A binder for this site on the DUF6968 domain-containing protein from Gemmatimonadota faced a mixed chemical problem. Leucines on a target helix offered a greasy surface, a neighboring strand exposed backbone groups that need hydrogen bonds once buried, and charged side chains flanked both.

Target sequence: MDGAMSYVASVDLVAIDQAGKEVPVVFRVGAPEKVSSEEWRCHVSLDGLQEGLGFIHGADSMQALSLALGLAVTLLREFVARGGRLLYAGEQNKPLDESEWPLESYFGWLGDSPRAT

Starting binder, 63 residues: QFLSLFYILSYLLYVVERQYSEIARLIKSGVKDSDYIAKRLRIVKRQEEKNMETFKRILKQNQ

Modelled complex:
């Protein structure tokens, strides 16, 4: 509990907003954790873009993982929809077609973000 | 910043809406008994409460 989270997946990115401001972003997801017989939680991080997301709760490990990823993807999609760009960290000096992080290649299989609200 | 908070809340409310829609479909089908439905409702309510605690913490941290 010393702040060292057990992560199952991670990618380091740079977010560039429409004005050209660059911010390092760390996208990580942890192993789902059982809280009780009918409650699981999954840690998700998008530090740099949205600090302190934390645990998302679900009924089982699959749901907790799915909901945590869905939150992160929703925020990333909205950032891109507002004119932002996502690059692999450390590749800002390369041509865009080599450095751009392809969000929808990672997550396009999951369908669109919720937009009904 | 402020816009991100809006999308977080919208996402969490959407998640709850989907789960209640699933439960409504189960009630309409008649396949599950009332004890099962009550259990599902308790689980969804607990998830909503915990995820809203997460949202409130994020909201407070963005003050």
């Amino acid at each position: 509990m010393d702040g060292a989270m057990s992560y199952v997946a991670s990618v380091d990115l740079v977010a560039i907003d429409q004005a050209g401001k660059e911010v390092p972003v760390v996208f990580r997801v942890g192993a789902p954790e059982k809280v009780s017989s009918e409650e699981w939680r999954c840690h998700v991080s998008l530090d740099g873009l949205q600090e302190g997301l934390g645990f998302i709760h679900g009924a089982d490990s699959m749901q907790a993982l799915s909901l945590a990823l869905g939150l992160a993807v929703t925020l990333l999609r909205e950032f891109v929809a507002r004119g932002g760009r996502l690059l692999y960290a450390g590749e800002q000096n390369k041509p865009l077609d080599e450095s751009e992080w392809p969000l929808e290649s990672y997550f396009g299989w999951l369908g669109d973000s919720p937009r009904a609200t | 910043q402020f816009l991100s908070l809006f999308y977080i809340l919208s996402y969490l409310l959407y998640v709850v809406e989907r789960q209640y829609s699933e439960i409504a479909r189960l009630i309409k089908s008649g396949v599950k008994d009332s004890d099962y439905i009550a259990k599902r409702l308790r689980i969804v309510k607990r998830q909503e409460e915990k995820n809203m605690e997460t949202f409130k913490r994020i909201l407070k941290q963005n003050q």

All structures and changes in binding described here came from computation, not experiment.

The binder used two helices. On the first, Ile8, Tyr11 and Val15 lay against the target's leucines, and Tyr7 hydrogen-bonded to target Glu78. On the second, Asn51 and Thr54 hydrogen-bonded to the backbone of the target strand, while Lys39 and Arg46 paired with target Glu38 and Glu39. Each round edited the current lead, the best design so far, and was judged against it.

## Round 1: positions 15 and 57

The p.Val15Ile and p.Arg57Asn variant was predicted to bind the target better. Ile15 kept valine's contact with target Leu67, and its extra carbon may have covered that leucine more fully. Asn57 gave up arginine's hydrogen bonds to the backbone of target Gly52 and Leu53, so these appeared dispensable. Neither edit was tested alone, and both entered the current lead.

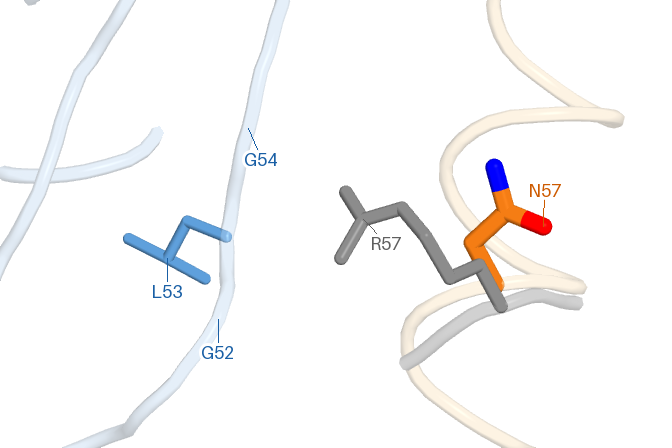
The p.Arg57Asn edit beside target Gly52, Leu53 and Gly54, with the old side chain gray, the new one orange and target residues blue. Each close-up shows one of several predicted models, with close polar atoms joined by dashes; the text counts only contacts that most of the models share.

## Round 2: positions 39 and 47

What p.Lys39Asn and p.Gln47Tyr did to predicted binding was weaken it greatly. On the second helix, Lys39 had formed a salt bridge with target Glu38, while Gln47 had rested on target Gly58 and hydrogen-bonded to Gln63. The variant could not be placed reliably, so lost charge and added bulk were only possible causes. The pair was dropped.

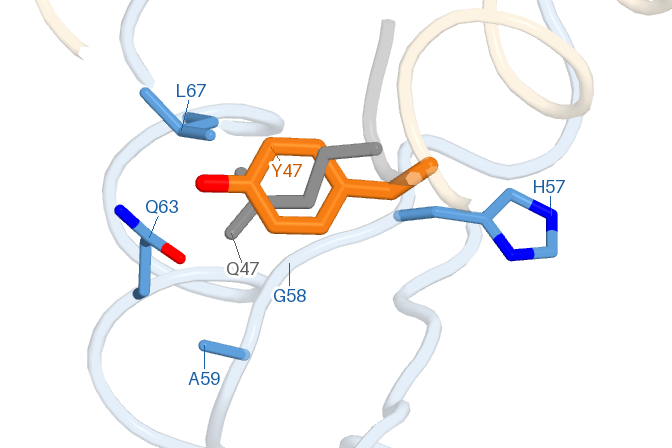
The p.Gln47Tyr edit near target His57, Gly58 and Gln63.

## Round 3: positions 8 and 50

Once p.Ile8Tyr and p.Lys50Gln were introduced, the modelled binder held the target far more loosely. Ile8 had nestled among target Gln50, Leu53, Leu71 and Leu75. Tyr8 instead reached Gly70, Leu71 and the Leu67 backbone, and the binder shifted, losing its contacts with target Glu78 and Arg82. The binder's Gln50 still touched target His57, as lysine had, making an oversized ring at position 8 the likelier culprit. Neither edit was kept.

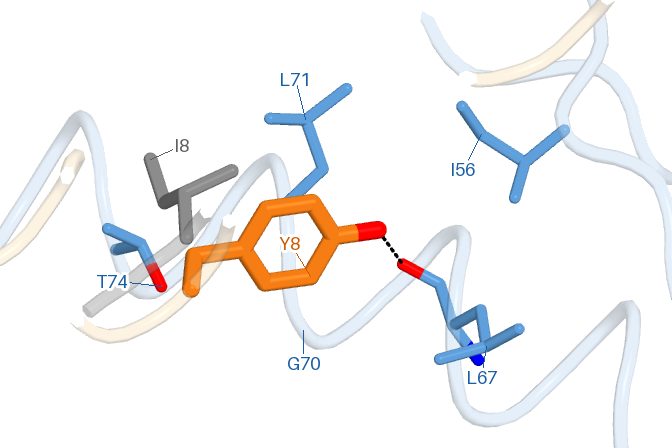
The p.Ile8Tyr edit near target Leu67, Gly70 and Leu71, with the old binder laid onto the new pose.

## Round 4: positions 12, 47 and 58

Here is what p.Leu12Ile, p.Gln47Arg and p.Ile58Phe did: they lowered predicted affinity sharply. Binder Leu12 had only grazed target Ile56, and binder Ile58 had leaned on target Leu53. No credible complex emerged, and the edits were discarded. Arginine, like tyrosine, may have been too large to sit over target Gly58, since a glycine lets a partner approach closely.

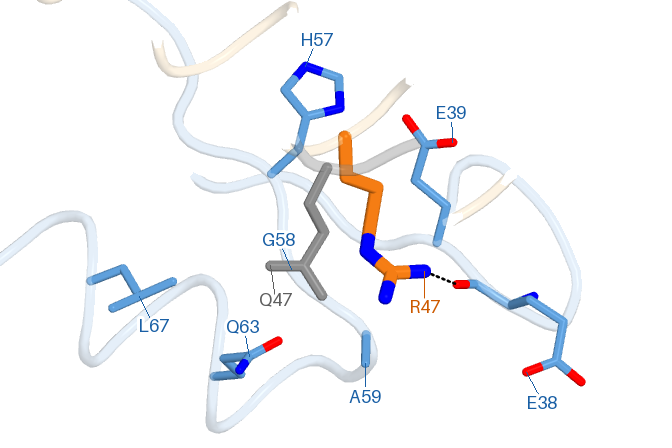
The p.Gln47Arg edit near target Glu39, Gly58 and Gln63.

## Round 5: positions 50 and 51

The p.Lys50Ser and p.Asn51Tyr variant was predicted to bind worse. Both new residues still touched target His57, and Tyr51 even preserved asparagine's hydrogen bond to its backbone. The contacts offered no clear explanation, and the current lead stood.

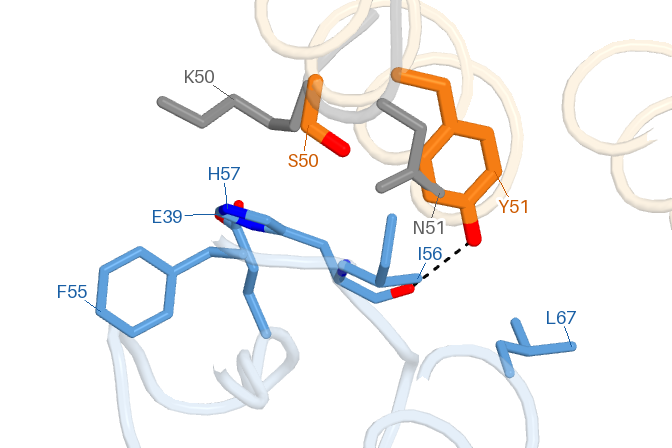
The p.Asn51Tyr and p.Lys50Ser edits near target Ile56 and His57.

## Round 6: positions 7 and 39

The computed effect of p.Tyr7His and p.Lys39Ala was to weaken binding greatly. His7 retained tyrosine's hydrogen bond to target Glu78, but Ala39 could not pair with target Glu38. The binder moved, pulling Ile8 off target Gln50 and Leu71. The missing salt bridge may have loosened an anchor, and both edits were rejected.

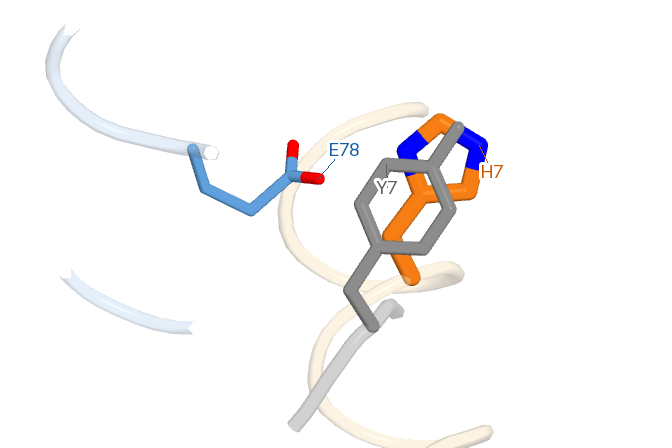
The p.Tyr7His edit beside target Glu78, with the old binder laid onto the new pose.

## Round 7: positions 4 and 19

With p.Ser4Arg and p.Gln19Met in place, the binder was expected to bind more loosely. Both first-helix positions had been marginal to the interface. Arg4 gained a salt bridge with target Glu78 but approached the like-charged Arg82, and Met19 lost glutamine's faint touch on target Gln63 and Leu67. The binder shifted, again drawing Ile8 off target Leu71. The new ion pair apparently did not repay the lost packing, so the lead stayed.

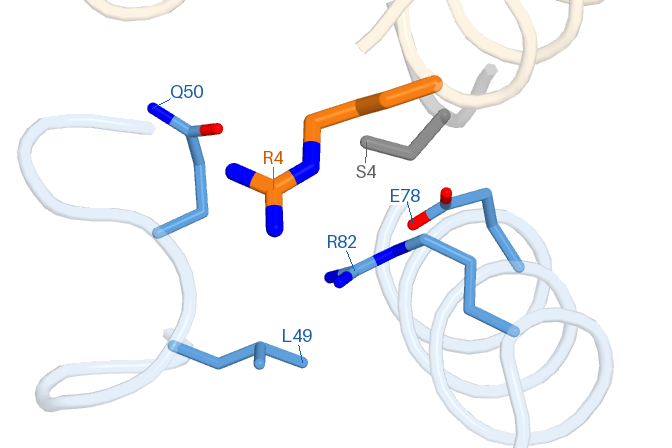
The p.Ser4Arg edit near target Glu78 and Arg82, with the old binder laid onto the new pose.

## Round 8: positions 7, 18 and 46

Together, p.Tyr7Asn, p.Arg18Tyr and p.Arg46Tyr cut predicted affinity severely. They replaced the ring lying against target Glu78, an arginine with no stable partner, and the arginine paired with target Glu39. Removing positive charge near an acidic patch could have hurt, but without a dependable pose the cause remained open. None was retained.

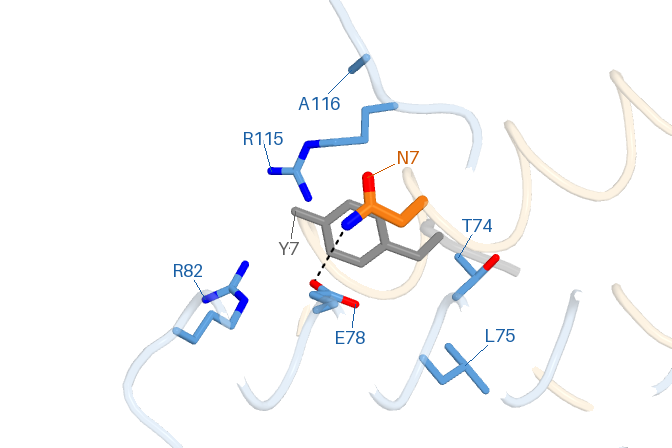
The p.Tyr7Asn edit near target Thr74, Leu75 and Glu78.

## Round 9: positions 43 and 61

The p.Ile43Gly and p.Gln61Asp variant bound worse in the prediction. Binder Ile43 had lain against target Glu38 and binder Gln61 against target Gly52, and neither replacement held a contact. Glycine also tends to destabilize helices, which may have added to the cost. The lead was unchanged.

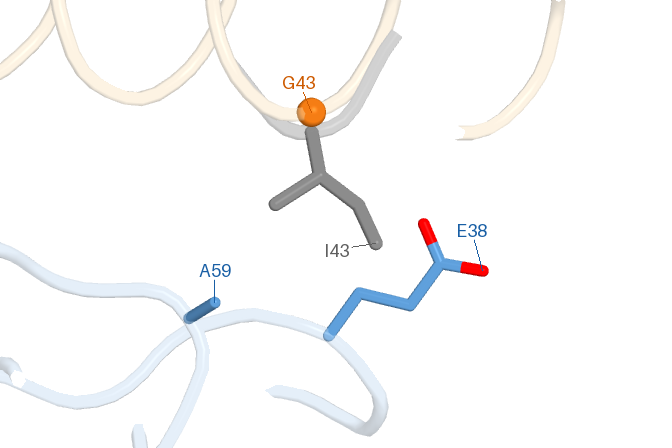
The p.Ile43Gly edit near target Glu38 and Ala59.

## Round 10: positions 7 and 47

What p.Tyr7Ile and p.Gln47Val did to predicted binding was strengthen it. Ile7 lost the hydrogen bond to target Glu78 but still lay against that residue and now reached Leu75. Val47 lost the bond to target Gln63 but covered His57 as well as Gly58. Exposed hydrogen bonds compete with water, so compact nonpolar packing was plausibly worth more here. Both edits joined the current lead, their separate shares unknown.

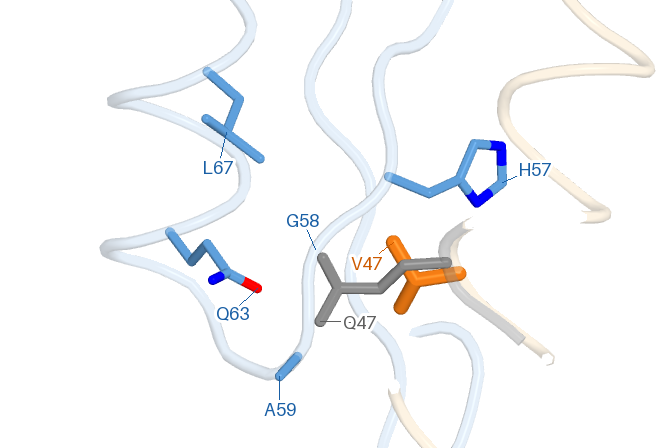
The p.Gln47Val edit near target His57, Gly58 and Gln63.

## Round 11: positions 3 and 50

Once p.Leu3Arg and p.Lys50Arg were made, the modelled binder held the target about as before. Arg50 reproduced lysine's salt bridge with target Glu39 and its contact with His57. Arg3 paired with target Glu78 but sat against Arg82, as leucine had, so attraction and repulsion may have cancelled. The lead was not replaced.

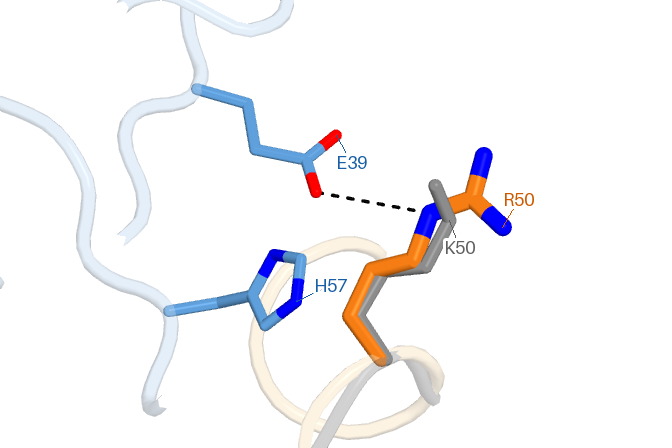
The p.Lys50Arg edit beside target Glu39 and His57.

## Round 12: positions 7, 8 and 14

Here is what p.Ile7Ser, p.Ile8Val and p.Tyr14Lys did: they lowered predicted affinity. Ser7 restored a hydrogen bond to target Glu78 but abandoned Leu75, and the shorter Val8 no longer reached target Gln50. Binder position 14 stayed out of steady contact. Thinner packing was the likely cost, though the Lys39 salt bridge to target Glu38 also vanished. The edits were set aside.

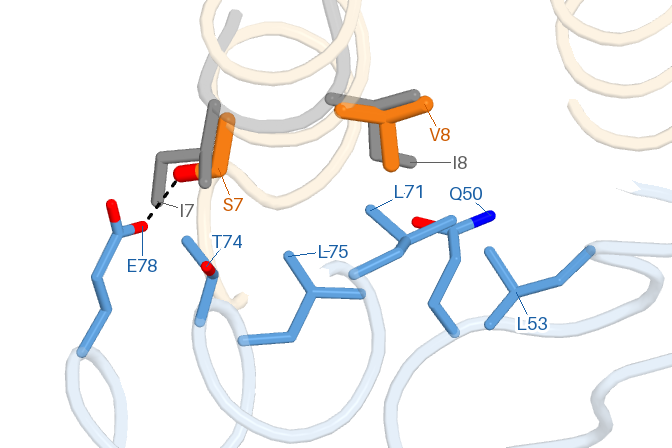
The p.Ile8Val and p.Ile7Ser edits near target Gln50, Leu71, Leu75 and Glu78.

## Round 13: positions 19, 47 and 51

The p.Gln19Lys, p.Val47Ala and p.Asn51Asp variant was predicted to bind far worse. Ala47 lost target Gly58, while Lys19 and Asp51 both hydrogen-bonded to target His57. The binder shifted, taking Ile7 off target Leu75 and Glu78. The added polar contacts seemed a poor exchange for that packing, and the variant was dropped.

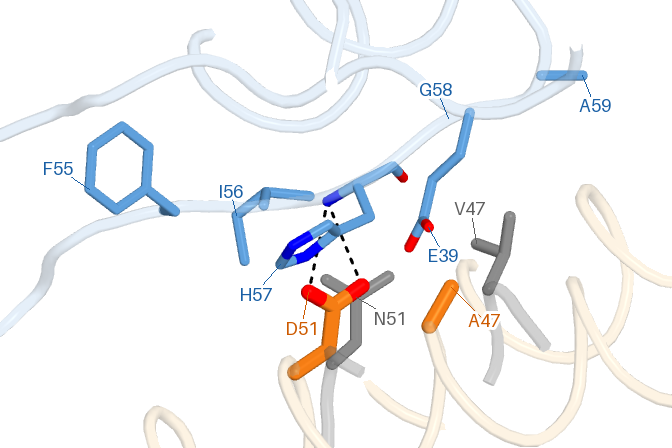
The p.Asn51Asp and p.Val47Ala edits near target Ile56, His57 and Gly58.

## Round 14: positions 8 and 14

What p.Ile8Glu and p.Tyr14Phe did to computed binding was weaken it greatly. Phe14, like tyrosine, found no lasting partner. In a displaced pose, Glu8 left target Leu71 and Leu75 for Thr74, near the like-charged Glu78. Burying a carboxylate among leucines is costly, which probably drove the move. Neither edit was kept.

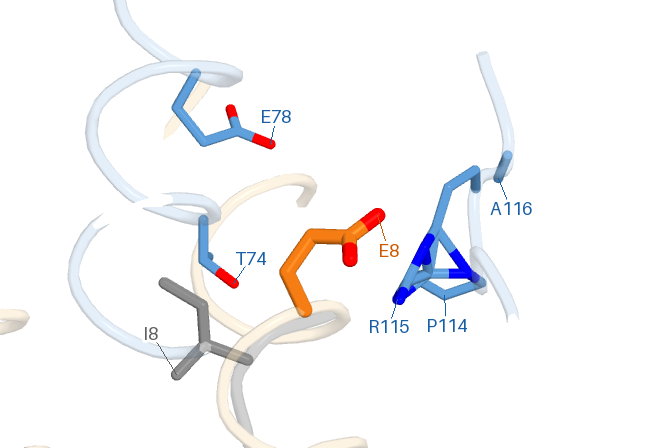
The p.Ile8Glu edit near target Thr74 and Glu78, with the old binder laid onto the new pose.

## Round 15: positions 11 and 39

With p.Tyr11Met and p.Lys39Tyr, the binder was expected to bind far more loosely. Tyr11 had lain over target Gly70 and Leu71 and hydrogen-bonded to the backbone at Leu67 and Leu71. Methionine offered neither a flat ring nor a hydroxyl, and Tyr39 lacked the charge to pair with target Glu38. Either loss might explain why no trustworthy pose was found. The lead stood.

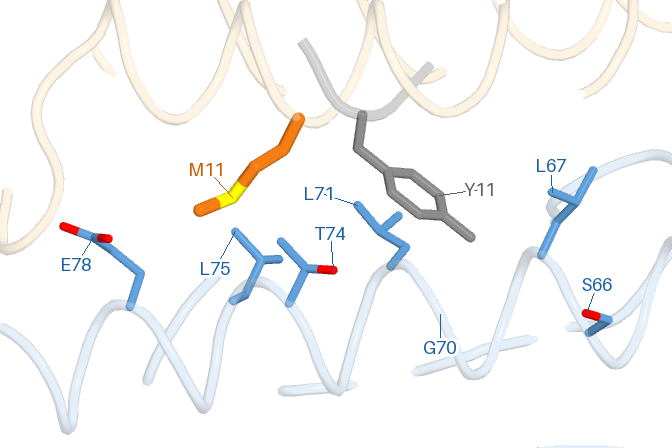
The p.Tyr11Met edit near target Leu67, Gly70 and Leu71.

## Round 16: positions 1, 19 and 50

Together, p.Gln1Ser, p.Gln19Glu and p.Lys50Asp raised predicted affinity. Ser1, at the binder's tip, just brushed target Gln50, and Glu19 turned a faint contact with target Gln63 into a hydrogen bond. Asp50 stayed on target His57 but exchanged a salt bridge with Glu39 for like-charge proximity, while binder Val47 gained contact with Glu39. The new bond and packing may have outweighed the repulsion, but no edit was isolated. All three entered the current lead.

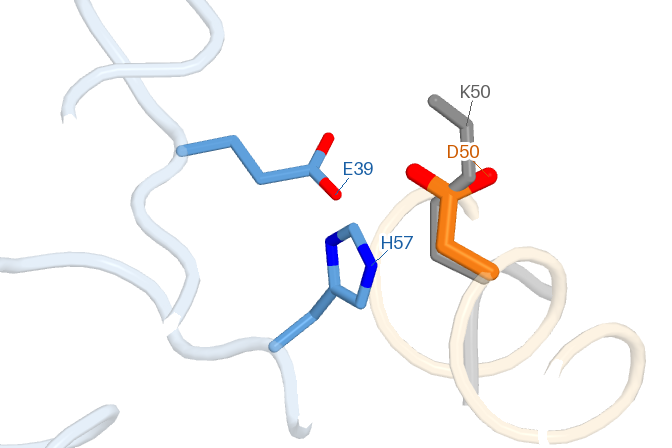
The p.Lys50Asp edit beside target Glu39 and His57.

## Round 17: positions 4, 8 and 51

The p.Ser4Glu, p.Ile8Val and p.Asn51Glu variant bound far worse in the prediction. It put a charge where serine had skimmed target Leu75, shortened the side chain against target Leu71, and replaced the amide bonded to the target's His57 backbone. No convincing complex formed, leaving the blame unassigned, and the edits were discarded.

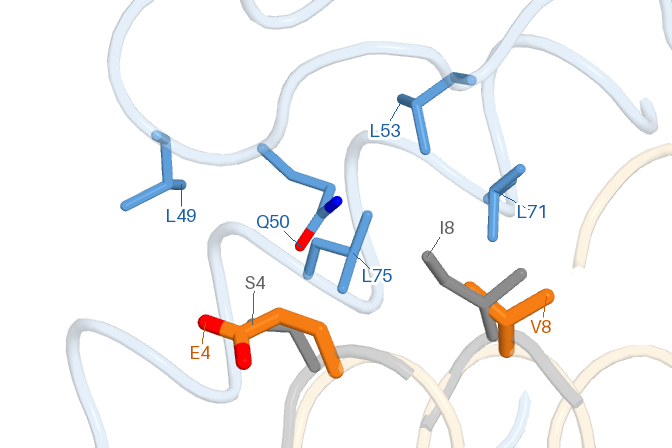
The p.Ile8Val and p.Ser4Glu edits near target Gln50, Leu71 and Leu75.

## Round 18: positions 7, 42 and 58

The predicted effect of p.Ile7Phe, p.Arg42Ala and p.Ile58Val was a much weaker grip. Phe7 left target Leu75 for Pro114 and Arg115, though it still touched Glu78. Ala42 lost arginine's salt bridge with target Glu38, and Val58 only skimmed target Leu53. The binder shifted and Ile8 slipped off target Leu71, suggesting that several supports had weakened at once. The lead was retained.

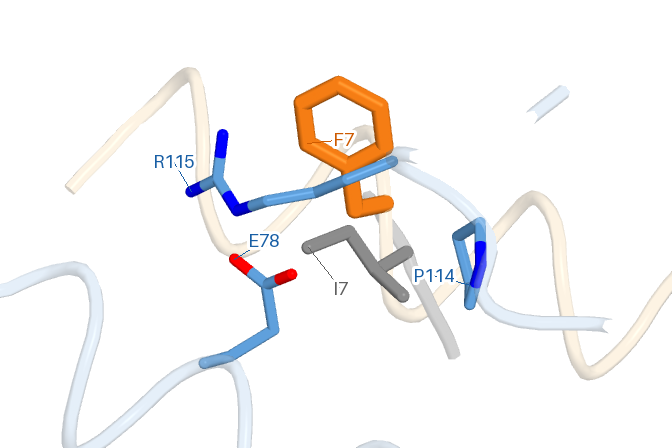
The p.Ile7Phe edit near target Glu78, Pro114 and Arg115, with the old binder laid onto the new pose.

## Round 19: positions 11, 42 and 51

Once p.Tyr11Phe, p.Arg42Met and p.Asn51Phe were introduced, the binder was predicted to bind far more loosely. They removed the hydroxyl facing the target helix, a charge paired with target Glu38, and the amide bonded to the target strand. The variant had no reliable pose, perhaps because it stripped out polar groups that set the binder's orientation. It was not kept.

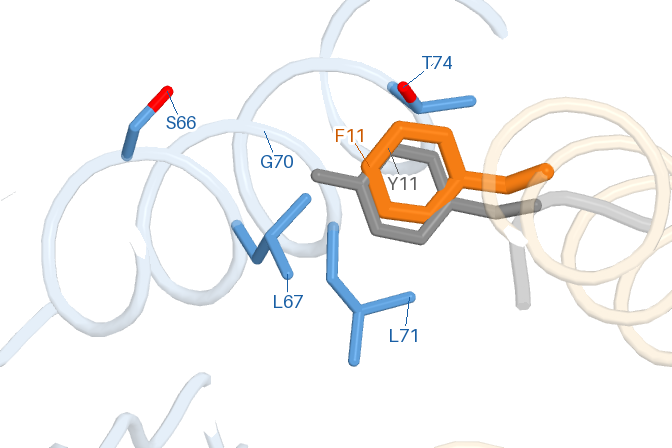
The p.Tyr11Phe edit near target Leu67, Gly70 and Leu71.

## The resulting design

The best design came from round 16 and carried p.Gln1Ser, p.Tyr7Ile, p.Val15Ile, p.Gln19Glu, p.Gln47Val, p.Lys50Asp and p.Arg57Asn. It was predicted to bind far better than the starting binder, with a confidently modelled interface.

Final sequence: SFLSLFIILSYLLYIVEREYSEIARLIKSGVKDSDYIAKRLRIVKRVEEDNMETFKNILKQNQ

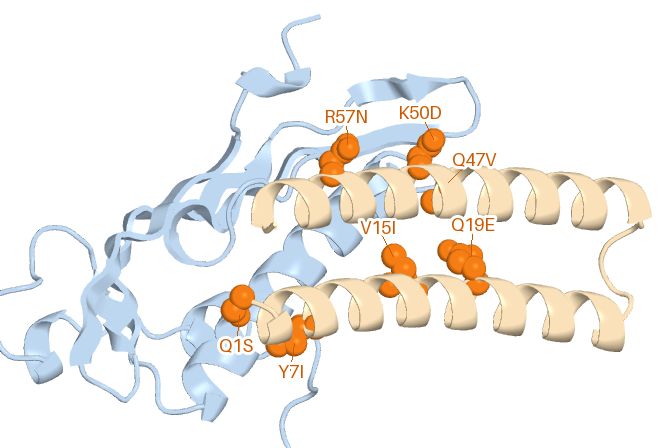
The whole final complex, with the target pale blue, the binder pale orange and side chains that differ from the start as orange spheres.

## What the target wanted

The predictions favored medium-sized, branched nonpolar side chains at the center: binder Ile7, Ile8 and Ile15 on the target's helical leucines, Ile58 on target Leu53, and Val47 over target His57 and Gly58. They favored keeping binder Tyr11 and Asn51, which, like the untested Thr54, hydrogen-bonded to target backbone. Near target Glu38, they favored positive charge at binder positions 39 and 42, with Ile43 alongside. Glu19 suited target Gln63, while binder position 50 tolerated either charge.

The predictions went against variants with bulky residues at binder position 47, anything but isoleucine at 8, or replacements for Tyr11, Lys39, Arg42 or Asn51. Because edits always came in groups, these preferences remained inferences. The recurring warning was to avoid gaining a hydrogen bond or salt bridge at the price of moving the first helix off the target's leucines.